The target is Immunity protein 8 from Clostridiaceae.

Target sequence: MCIRIVSLSIKPKEVLELLMRDVDGDLIHHEYHEIEDDIGFGYVVIEKFYTMPKHEKMIVVNTENLDHITNATIIVTPDYEEWVYHFDLESYDVCMDEIMEILDEYILEEREE

Starting binder, a minibinder of 78 residues: PPETLKESKEEIEEEFKELEKIEDKKAFFVFYARLTGLIKFYKKLAKGKDKEFYEKALKKANRKLEEFIEKEKKEKLN

Predicted complex (target, then binder):
Amino acid sequence: MCIRIVSLSIKPKEVLELLMRDVDGDLIHHEYHEIEDDIGFGYVVIEKFYTMPKHEKMIVVNTENLDHITNATIIVTPDYEEWVYHFDLESYDVCMDEIMEILDEYILEEREE
Amino acid sequence: PPETLKESKEEIEEEFKELEKIEDKKAFFVFYARLTGLIKFYKKLAKGKDKEFYEKALKKANRKLEEFIEKEKKEKLN
């Protein structure tokens, strides 16, 4: 399971819209709840299919700016391939990298768990 | 949404009971995302030692997610 936590220069609603627009996958569900003007929280769940080998990944992103800083927690599920191909040398989550690349120009800081 | 932190804790415990009943993969991840979002929301509102409840709840949620993934992986290998 791959988890990354970032702060962003765009608002949570914009984070969700960007991911729904640019992540190449199936939107399963999303919600956004506004507490005050431009202050809120939300999430998106995306399923992404791969063909070599055939498998799927679940992507979960929670985001909020309740303290006036946009934070996002990005979770990507492991698959069978990560256990077989990459366990010893270059454990690399292609799905997480694609998400981080979409967000790259807006990332202010990455935090540890 | 619950009006007090006590009510939120009771709601979160009930949501965990519902999460344990979900076998459908897509439904599980949607419920997980909603539950963790709710817990993070209340964690931001909580002060001092009350934050510990929500931190433990997030760890519990992540443990339930890992268990679900392992079950799914085991079923695919069979």

The structures and the changes in binding described here are a computational model's predictions, not observations.

The first trial took the starting design as the template and combined three replacements in the binder's third helix: E70D, K76I and L77H. Lys76 had formed a salt bridge with the target's Glu56, while Glu70 and Leu77 had no steady contact with the target. The triple variant was predicted to bind worse, so the template stayed as it was. Ile76 made only marginal contact with the target's Tyr80, His77 packed against that same tyrosine, and the binder's Glu66 lost its contact with the target's Met1. The likely cost was the salt bridge, since isoleucine has no charge to offer Glu56.

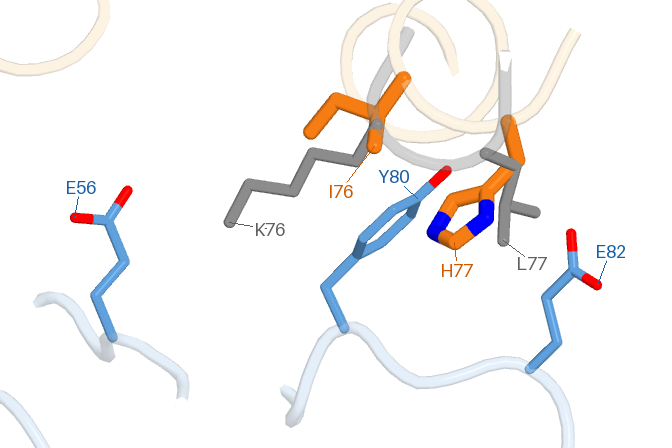
Close-up of K76I and L77H near the target's Glu56, Tyr80 and Glu82, with the old side chains in gray, the new ones in orange and the target's residues in blue. Each close-up shows one of several predicted models, with close polar atoms joined by dashes; a bond that most other predictions lack is treated as absent in the text.

The next trial paired K44R, in the second helix, with E66P, in the third. Lys44 had packed against the target's Glu64 and Leu66 and formed salt bridges with Glu64 and Asp67; Glu66 had rested on Met1. Together the replacements were predicted to destabilize the complex, and neither was kept. Arg44 preserved both salt bridges and the Leu66 contact, but Pro66 hardly reached Met1, and the binder's Tyr32 lost the target's Ile75. Proline fits poorly within a helix, which may be why the pair failed.

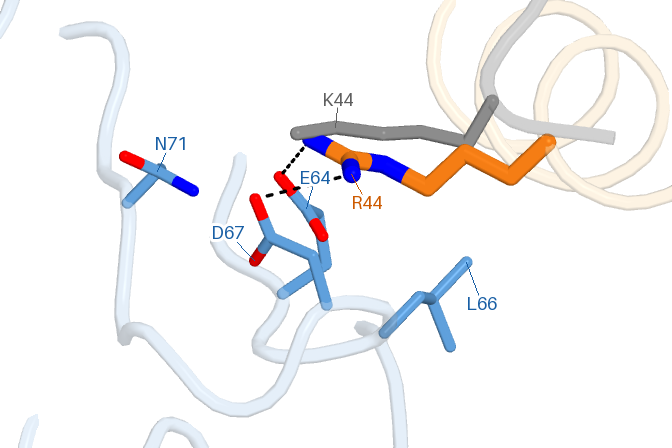
Close-up of K44R beside the target's Glu64, Leu66, Asp67 and Asn71.

Three second-helix replacements followed: F29G, A33N and T36N. In the template, Phe29 packed against the target's Met58 and Thr77, Ala33 sat against Tyr43, and Thr36 hydrogen-bonded to Asn62. The variant was predicted to bind far worse and was dropped. The model could not place it reliably on the target, so there are no new contacts to read. Glycine has no side chain to replace the bulky phenylalanine, a probable part of the loss, though the trial cannot separate the three changes.

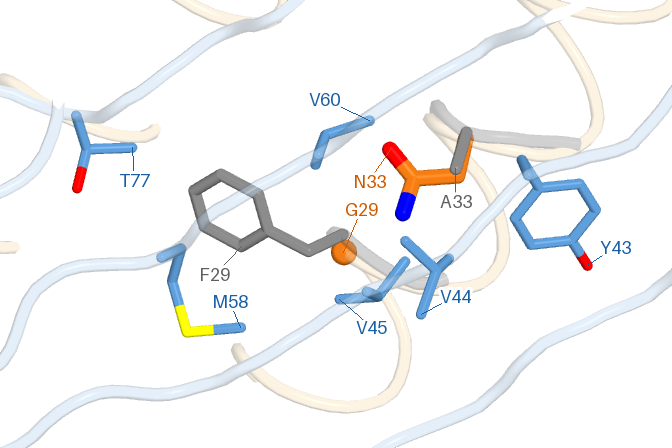
Close-up of A33N and F29G near the target's Tyr43, Met58, Val60 and Thr77, with the variant laid onto the earlier design's pose.

Another trial joined K25P and R34K in the second helix to I69F in the third. Lys25 had packed against the target's Glu56 and Met58 and paired its charge with Glu56; Arg34 had lain against Tyr43; Ile69 had covered Thr77 and Pro78. This combination was predicted to destabilize the complex severely, and the template was retained. No dependable placement emerged, so the contacts explain nothing here. A proline within the second helix is one plausible culprit, but its two companions were never tested apart from it.

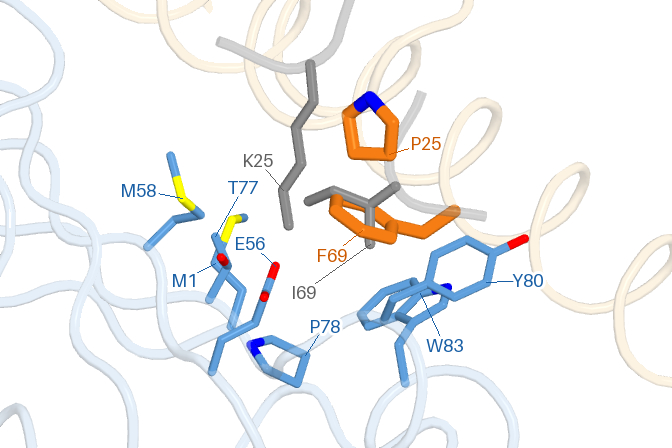
Close-up of I69F and K25P near the target's Met1, Glu56, Met58, Thr77 and Pro78.

Then came F29L with K40M, both in the second helix. Phe29 had its contacts with the target's Met58 and Thr77, and Lys40 a hydrogen bond to Thr73. The pair was predicted to bind far worse, and the template did not change. Again the predicted pose was too uncertain to interpret. Methionine cannot supply lysine's charged, hydrogen-bonding group, which may have mattered, but the trial does not show how much each replacement contributed.

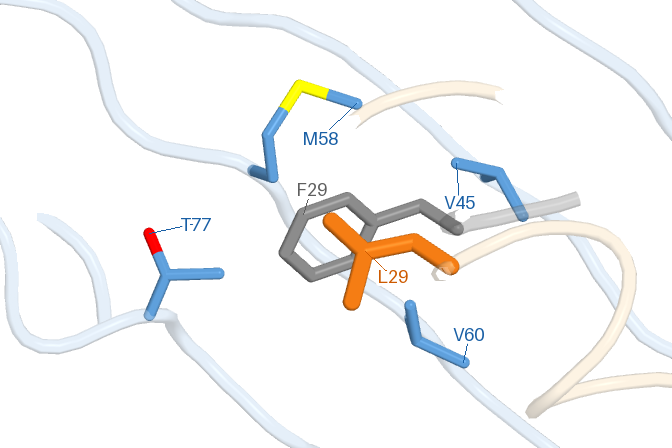
Close-up of F29L among the target's Val45, Met58, Val60 and Thr77.

The following trial made a single replacement, I69L, in the third helix, where Ile69 packed against the target's Thr77 and Pro78. The change was predicted to stabilize the complex, and Leu69 was carried forward in a new template. Leu69 kept both contacts and added Met1. Elsewhere, the backbone of the binder's Gly37 gained a hydrogen bond to the target's Asn62, and the binder's Glu72 packed against Trp83, although it also came close to the like-charged Glu56. The extra nonpolar contact with Met1 probably helped; leucine and isoleucine are the same size, so shape rather than bulk seems to count.

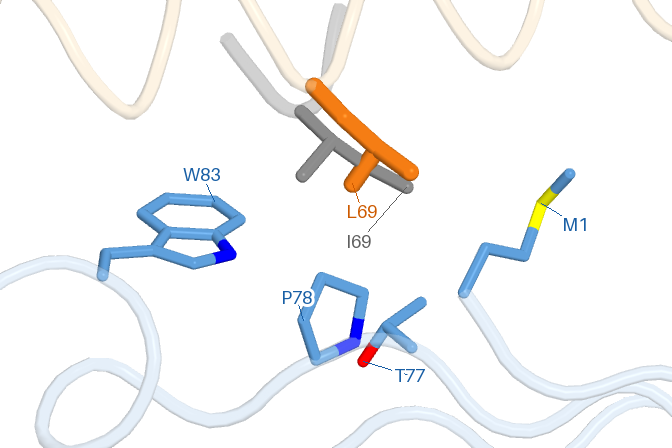
Close-up of I69L near the target's Met1, Thr77, Pro78 and Trp83.

With Leu69 in place, V30A in the second helix was tried alongside E66R in the third. Val30 packed against the target's His29 and Val45, while Glu66 had only a faint contact with Met1. The double variant was predicted to bind far worse, leaving the template unchanged. Ala30 still met His29 but lost Val45, and Arg66 now packed against Met1. The binder's Glu72 also let go of Trp83. Alanine's smaller nonpolar surface offers a reasonable explanation, though the role of Arg66 remains open.

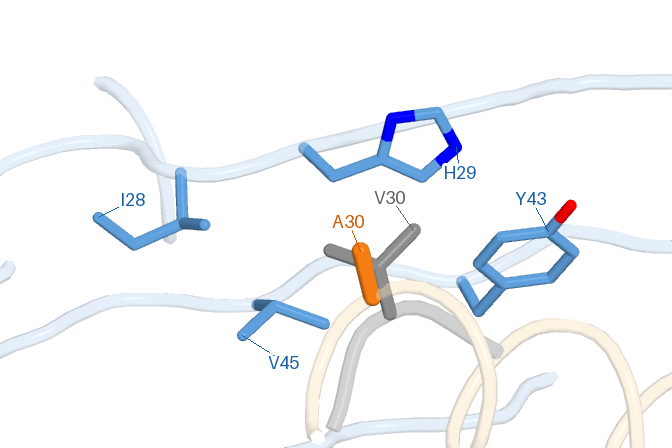
Close-up of V30A near the target's Ile28, His29, Tyr43 and Val45.

K25Q was tested alone. Lys25, in the second helix, formed a salt bridge with the target's Glu56 and packed against Met58. Its replacement was predicted to destabilize the complex, so lysine stayed. Gln25 held on to Met58 but not Glu56, and the hydrogen bond from Gly37's backbone to Asn62 disappeared. Glutamine is polar but uncharged, so it could not replace the salt bridge, probably the main loss.

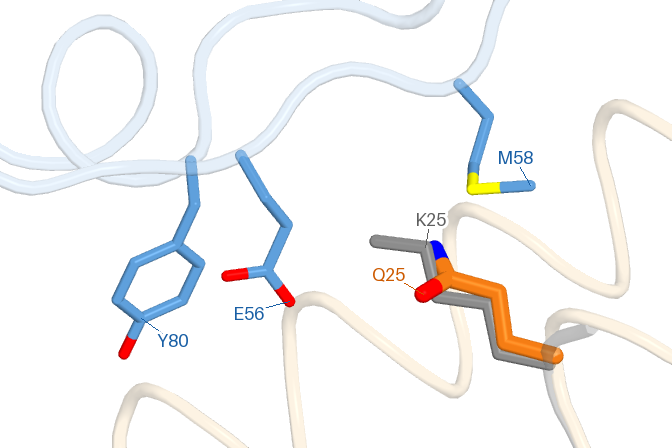
Close-up of K25Q by the target's Glu56, Met58 and Tyr80.

A33E, in the second helix, was combined with E72N, in the third. Ala33 had packed against the target's Tyr43; Glu72 had touched Trp83 while lying near the like-charged Glu56. The prediction was much worse binding, and both replacements were discarded. The model settled on no credible arrangement, so the contacts give no reason. Glutamate is larger than alanine and charged, which may suit a spot against Tyr43 poorly, but E72N could also have contributed.

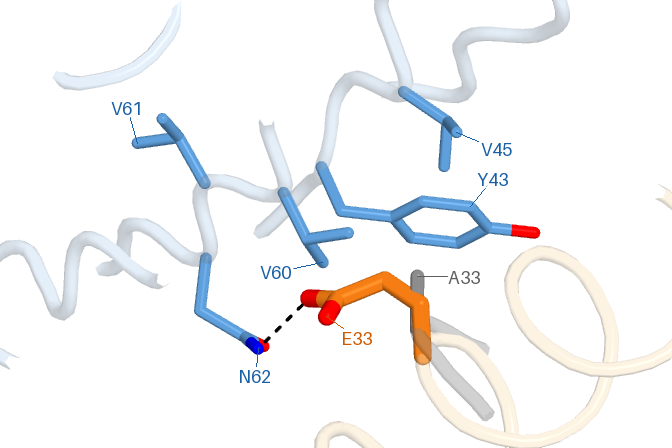
Close-up of A33E near the target's Tyr43, Val45, Val60 and Asn62.

The same two positions returned with A33G and E72L. The template again had Ala33 against the target's Tyr43 and Glu72 against Trp83, close to Glu56. This pair, too, was predicted to bind far worse and was not adopted. Gly33 made only weak contact with Tyr43, Val60 and Asn62, and Leu72 had no steady partner. Other binder residues gained contacts: Lys25 formed a salt bridge with Glu47, and Lys73 and Leu77 packed against Tyr80. These did not compensate. Glycine tends to loosen helices, a possible reason for the loss.

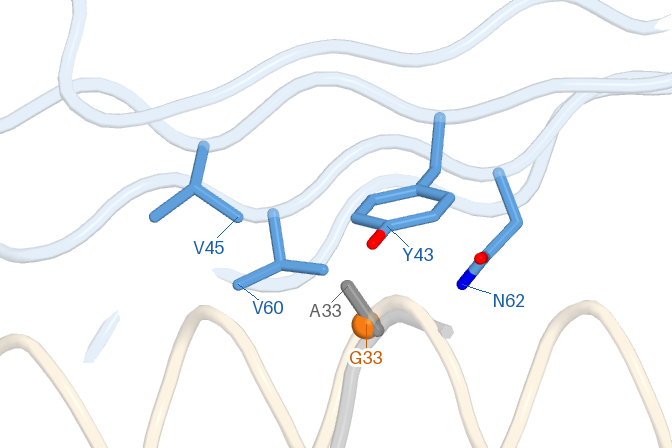
Close-up of A33G near the target's Tyr43, Val45, Val60 and Asn62.

Next, K44Y in the second helix was joined to E66I in the third. Lys44 had packed against the target's Glu64 and Leu66 and bridged to Glu64 and Asp67; Glu66 had only grazed Met1. The outcome was a large predicted loss of binding, and the template stood. Tyr44 kept Leu66 alone, whereas Ile66 packed against Met1. Gly37's backbone bond to Asn62 and Glu72's contact with Trp83 were lost as well. An uncharged tyrosine cannot answer two acidic residues, which likely outweighed the gain at Met1.

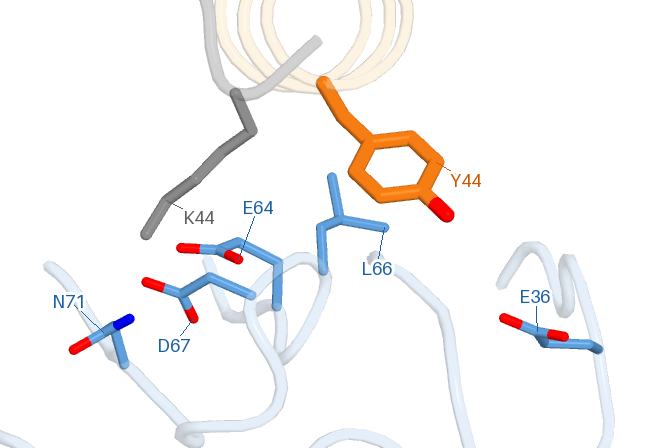
Close-up of K44Y near the target's Glu64, Leu66, Asp67 and Asn71.

K73E was also tried alone. Lys73, in the third helix, had packed against the target's Trp83. Reversing its charge was predicted to destabilize the complex strongly, and lysine was retained. Glu73 packed against Tyr80 instead, and the binder's Lys40 gained contact with Thr73, but Gly37's bond to Asn62 and Glu72's contact with Trp83 vanished. The neighboring stretch of the target includes Asp79, Glu81 and Glu82, so a negative side chain here was probably repelled.

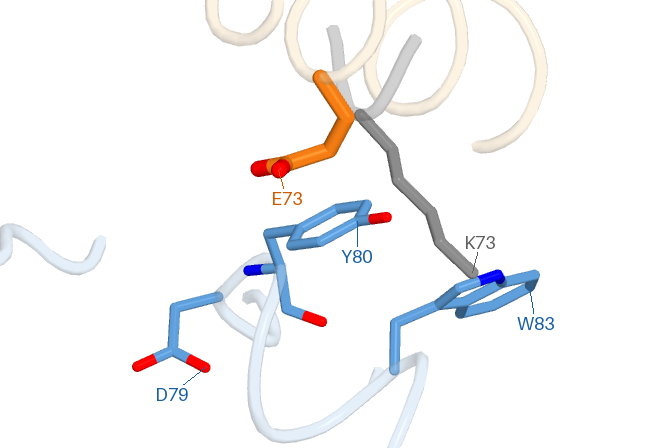
Close-up of K73E near the target's Asp79, Tyr80 and Trp83.

A further trial brought together A33L and K44Y in the second helix and K76F in the third. Ala33 had packed against the target's Tyr43, Lys44 had contacted Glu64, Leu66 and Asp67, and Lys76 had no steady contact in this template. The variant was predicted to bind far worse, and nothing was carried forward. Leu33 reached Tyr43, Val60 and Asn62, Phe76 packed against Tyr80 and Val84, and the binder's Arg34 formed a salt bridge with Glu31. Yet Tyr44 gave up both acidic partners, and Val30 lost Val45. More contacts at two positions did not bring better predicted binding; the lost charge pairing at position 44 may be one reason.

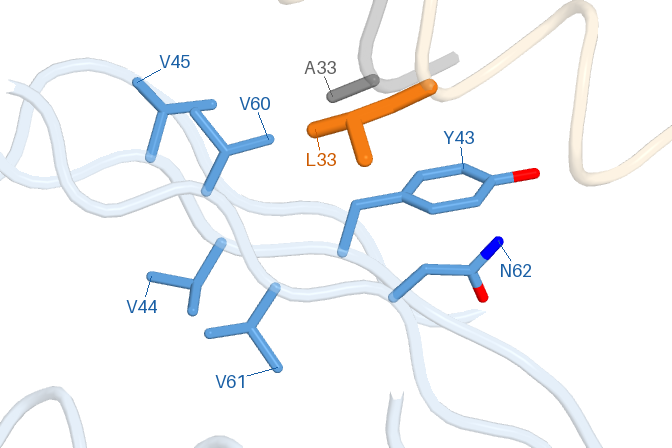
Close-up of A33L near the target's Tyr43, Val45, Val60 and Asn62.

K25R, in the second helix, was paired with L69S, in the third. Lys25 bridged to the target's Glu56 and packed against Met58; Leu69 covered Met1, Thr77 and Pro78. The pair was predicted to destabilize the complex by a wide margin, so the template held. Arg25 reproduced both lysine contacts, but Ser69 was left with a slight touch on Pro78. Serine is small and polar, so the lost nonpolar packing probably explains much of the result.

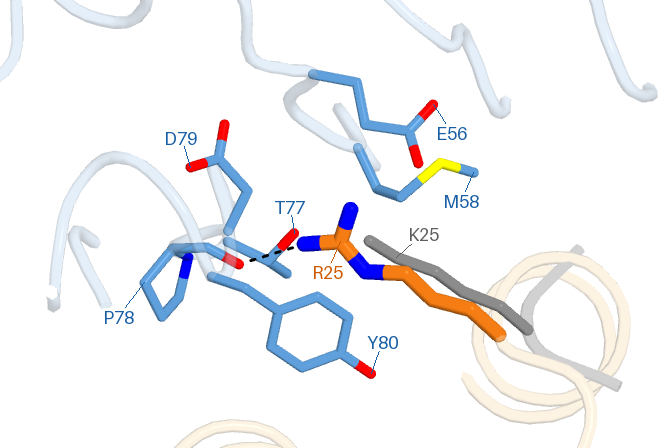
Close-up of K25R near the target's Glu56, Met58, Thr77 and Tyr80.

Two more second-helix replacements, R34W and G37L, were tried together. Arg34 had packed against the target's Tyr43, and Gly37's backbone had hydrogen-bonded to Asn62. They were predicted to make binding far worse, and neither was kept. Trp34 still packed against Tyr43, while Leu37 touched Phe41, Gly42 and Asn62 but lost the backbone bond. The binder's own Phe41 also lost the target's Ile35. Leucine is much bulkier than glycine and may have disturbed the surrounding fit.

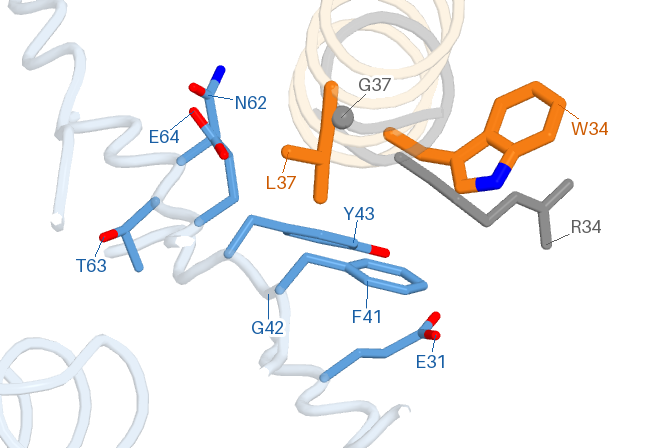
Close-up of G37L and R34W near the target's Phe41, Gly42, Tyr43 and Asn62.

Position 25 was revisited with K25V alone, replacing the lysine that bridged to the target's Glu56 and packed against Met58. The variant was predicted to bind far worse, and Lys25 remained. Val25 kept Met58 but lost Glu56; Gly37's bond to Asn62 and Glu72's contact with Trp83 went too. A nonpolar side chain cannot pair with glutamate, the likeliest source of the loss.

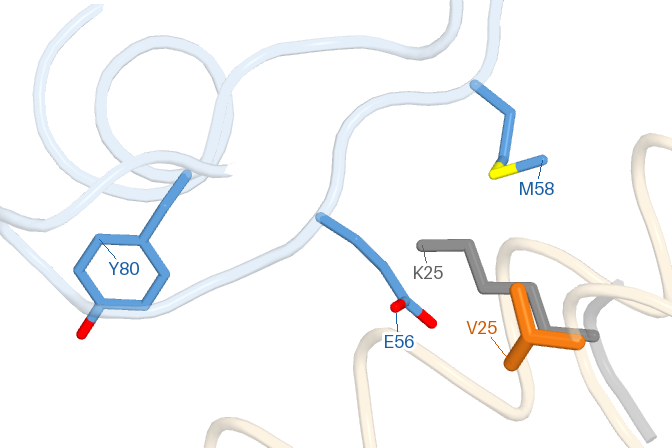
Close-up of K25V by the target's Glu56, Met58 and Tyr80.

The following trial combined F29L and K44R in the second helix with K73R in the third. Phe29 had packed against the target's Met58 and Thr77, Lys44 had engaged Glu64, Leu66 and Asp67, and Lys73 had lain against Trp83. The trio was predicted to stabilize the complex, and all three replacements entered the new template. Leu29 packed against Met58 and Val60, Arg44's side chain hydrogen-bonded to the backbone of Leu66, and Arg73 met Tyr80. The binder's Leu65 gained Ile75, while Lys25's salt bridge and Gly37's backbone bond were lost. Arginine kept the positive charge at positions 44 and 73, which probably suits this acidic surface, but the contacts do not reveal which replacement helped most.

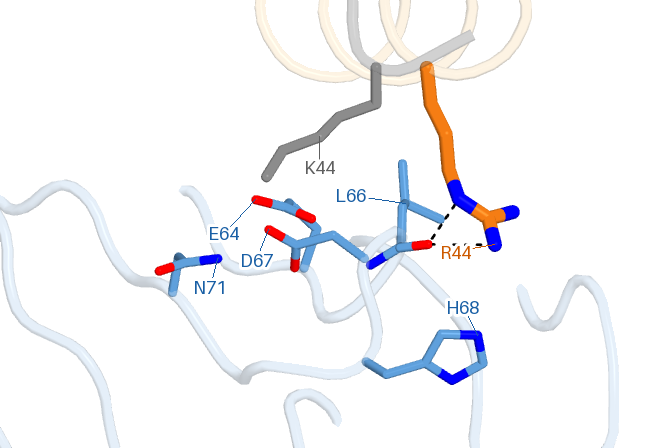
Close-up of K44R near the target's Glu64, Leu66, Asp67 and Asn71.

On that template, T36V in the second helix was paired with K76A in the third. Thr36 had hydrogen-bonded to the target's Asn62, and Lys76 had only a faint contact with Tyr80. The pair was predicted to bind better, and both replacements were carried forward. Val36 packed against Asn62, Ala33's backbone now hydrogen-bonded to that residue, and Ala76 and Glu72 both packed against Tyr80. The closer packing around Tyr80 may have helped, but the two replacements were not separated.

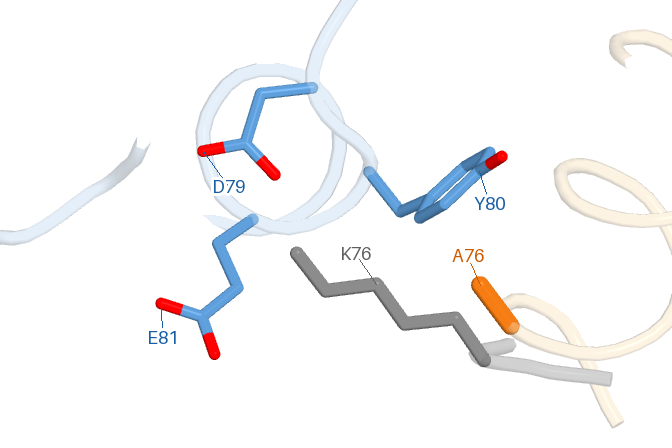
Close-up of K76A near the target's Asp79, Tyr80 and Glu81.

That last template was the best design overall, predicted to bind far better than the start. It carries F29L, T36V, K44R, I69L, K73R and K76A.

Best design: PPETLKESKEEIEEEFKELEKIEDKKAFLVFYARLVGLIKFYKRLAKGKDKEFYEKALKKANRKLEEFLEKERKEALN

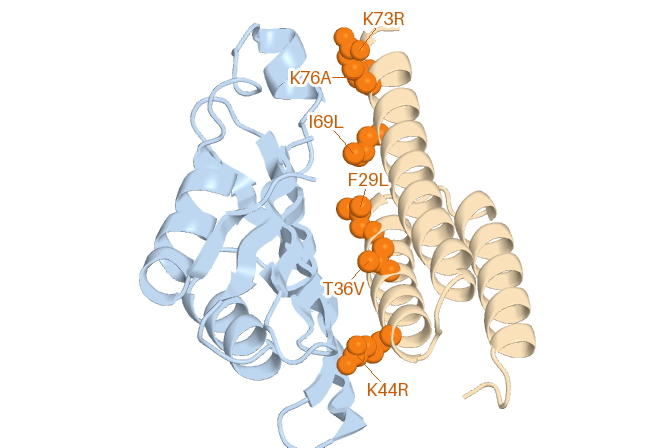
The whole final complex, with the target in pale blue, the binder in pale orange and the side chains that differ from the start as orange spheres.

The predictions favor a binder whose second and third helices carry the interface, with nonpolar packing framed by positive charge. Leucine at position 69 has the clearest support: it improved on isoleucine in a single replacement and packs against the target's Met1 and Thr77. Position 30 appears to want valine, for His29 and Val45, and position 29 a sizeable nonpolar side chain facing Met58, though leucine there succeeded in one combination and failed in another. Position 33 seems best left as alanine: asparagine, glutamate, glycine and leucine all accompanied large losses, always with other changes.

Positive charge is favored at 25, 44 and 73. Lysine at 25 outperformed glutamine and valine in single replacements, even though the best design keeps its Met58 contact without the Glu56 salt bridge. Arginine at 44 and 73 belongs to the best design, while glutamate at 73 was strongly unfavorable alone. Near Tyr80, a small alanine at 76 fared well together with valine at 36. The predictions advise against proline within these helices, negative charge at 73 and tyrosine at 44, and they caution that added bulk or extra contacts do not by themselves mean better binding.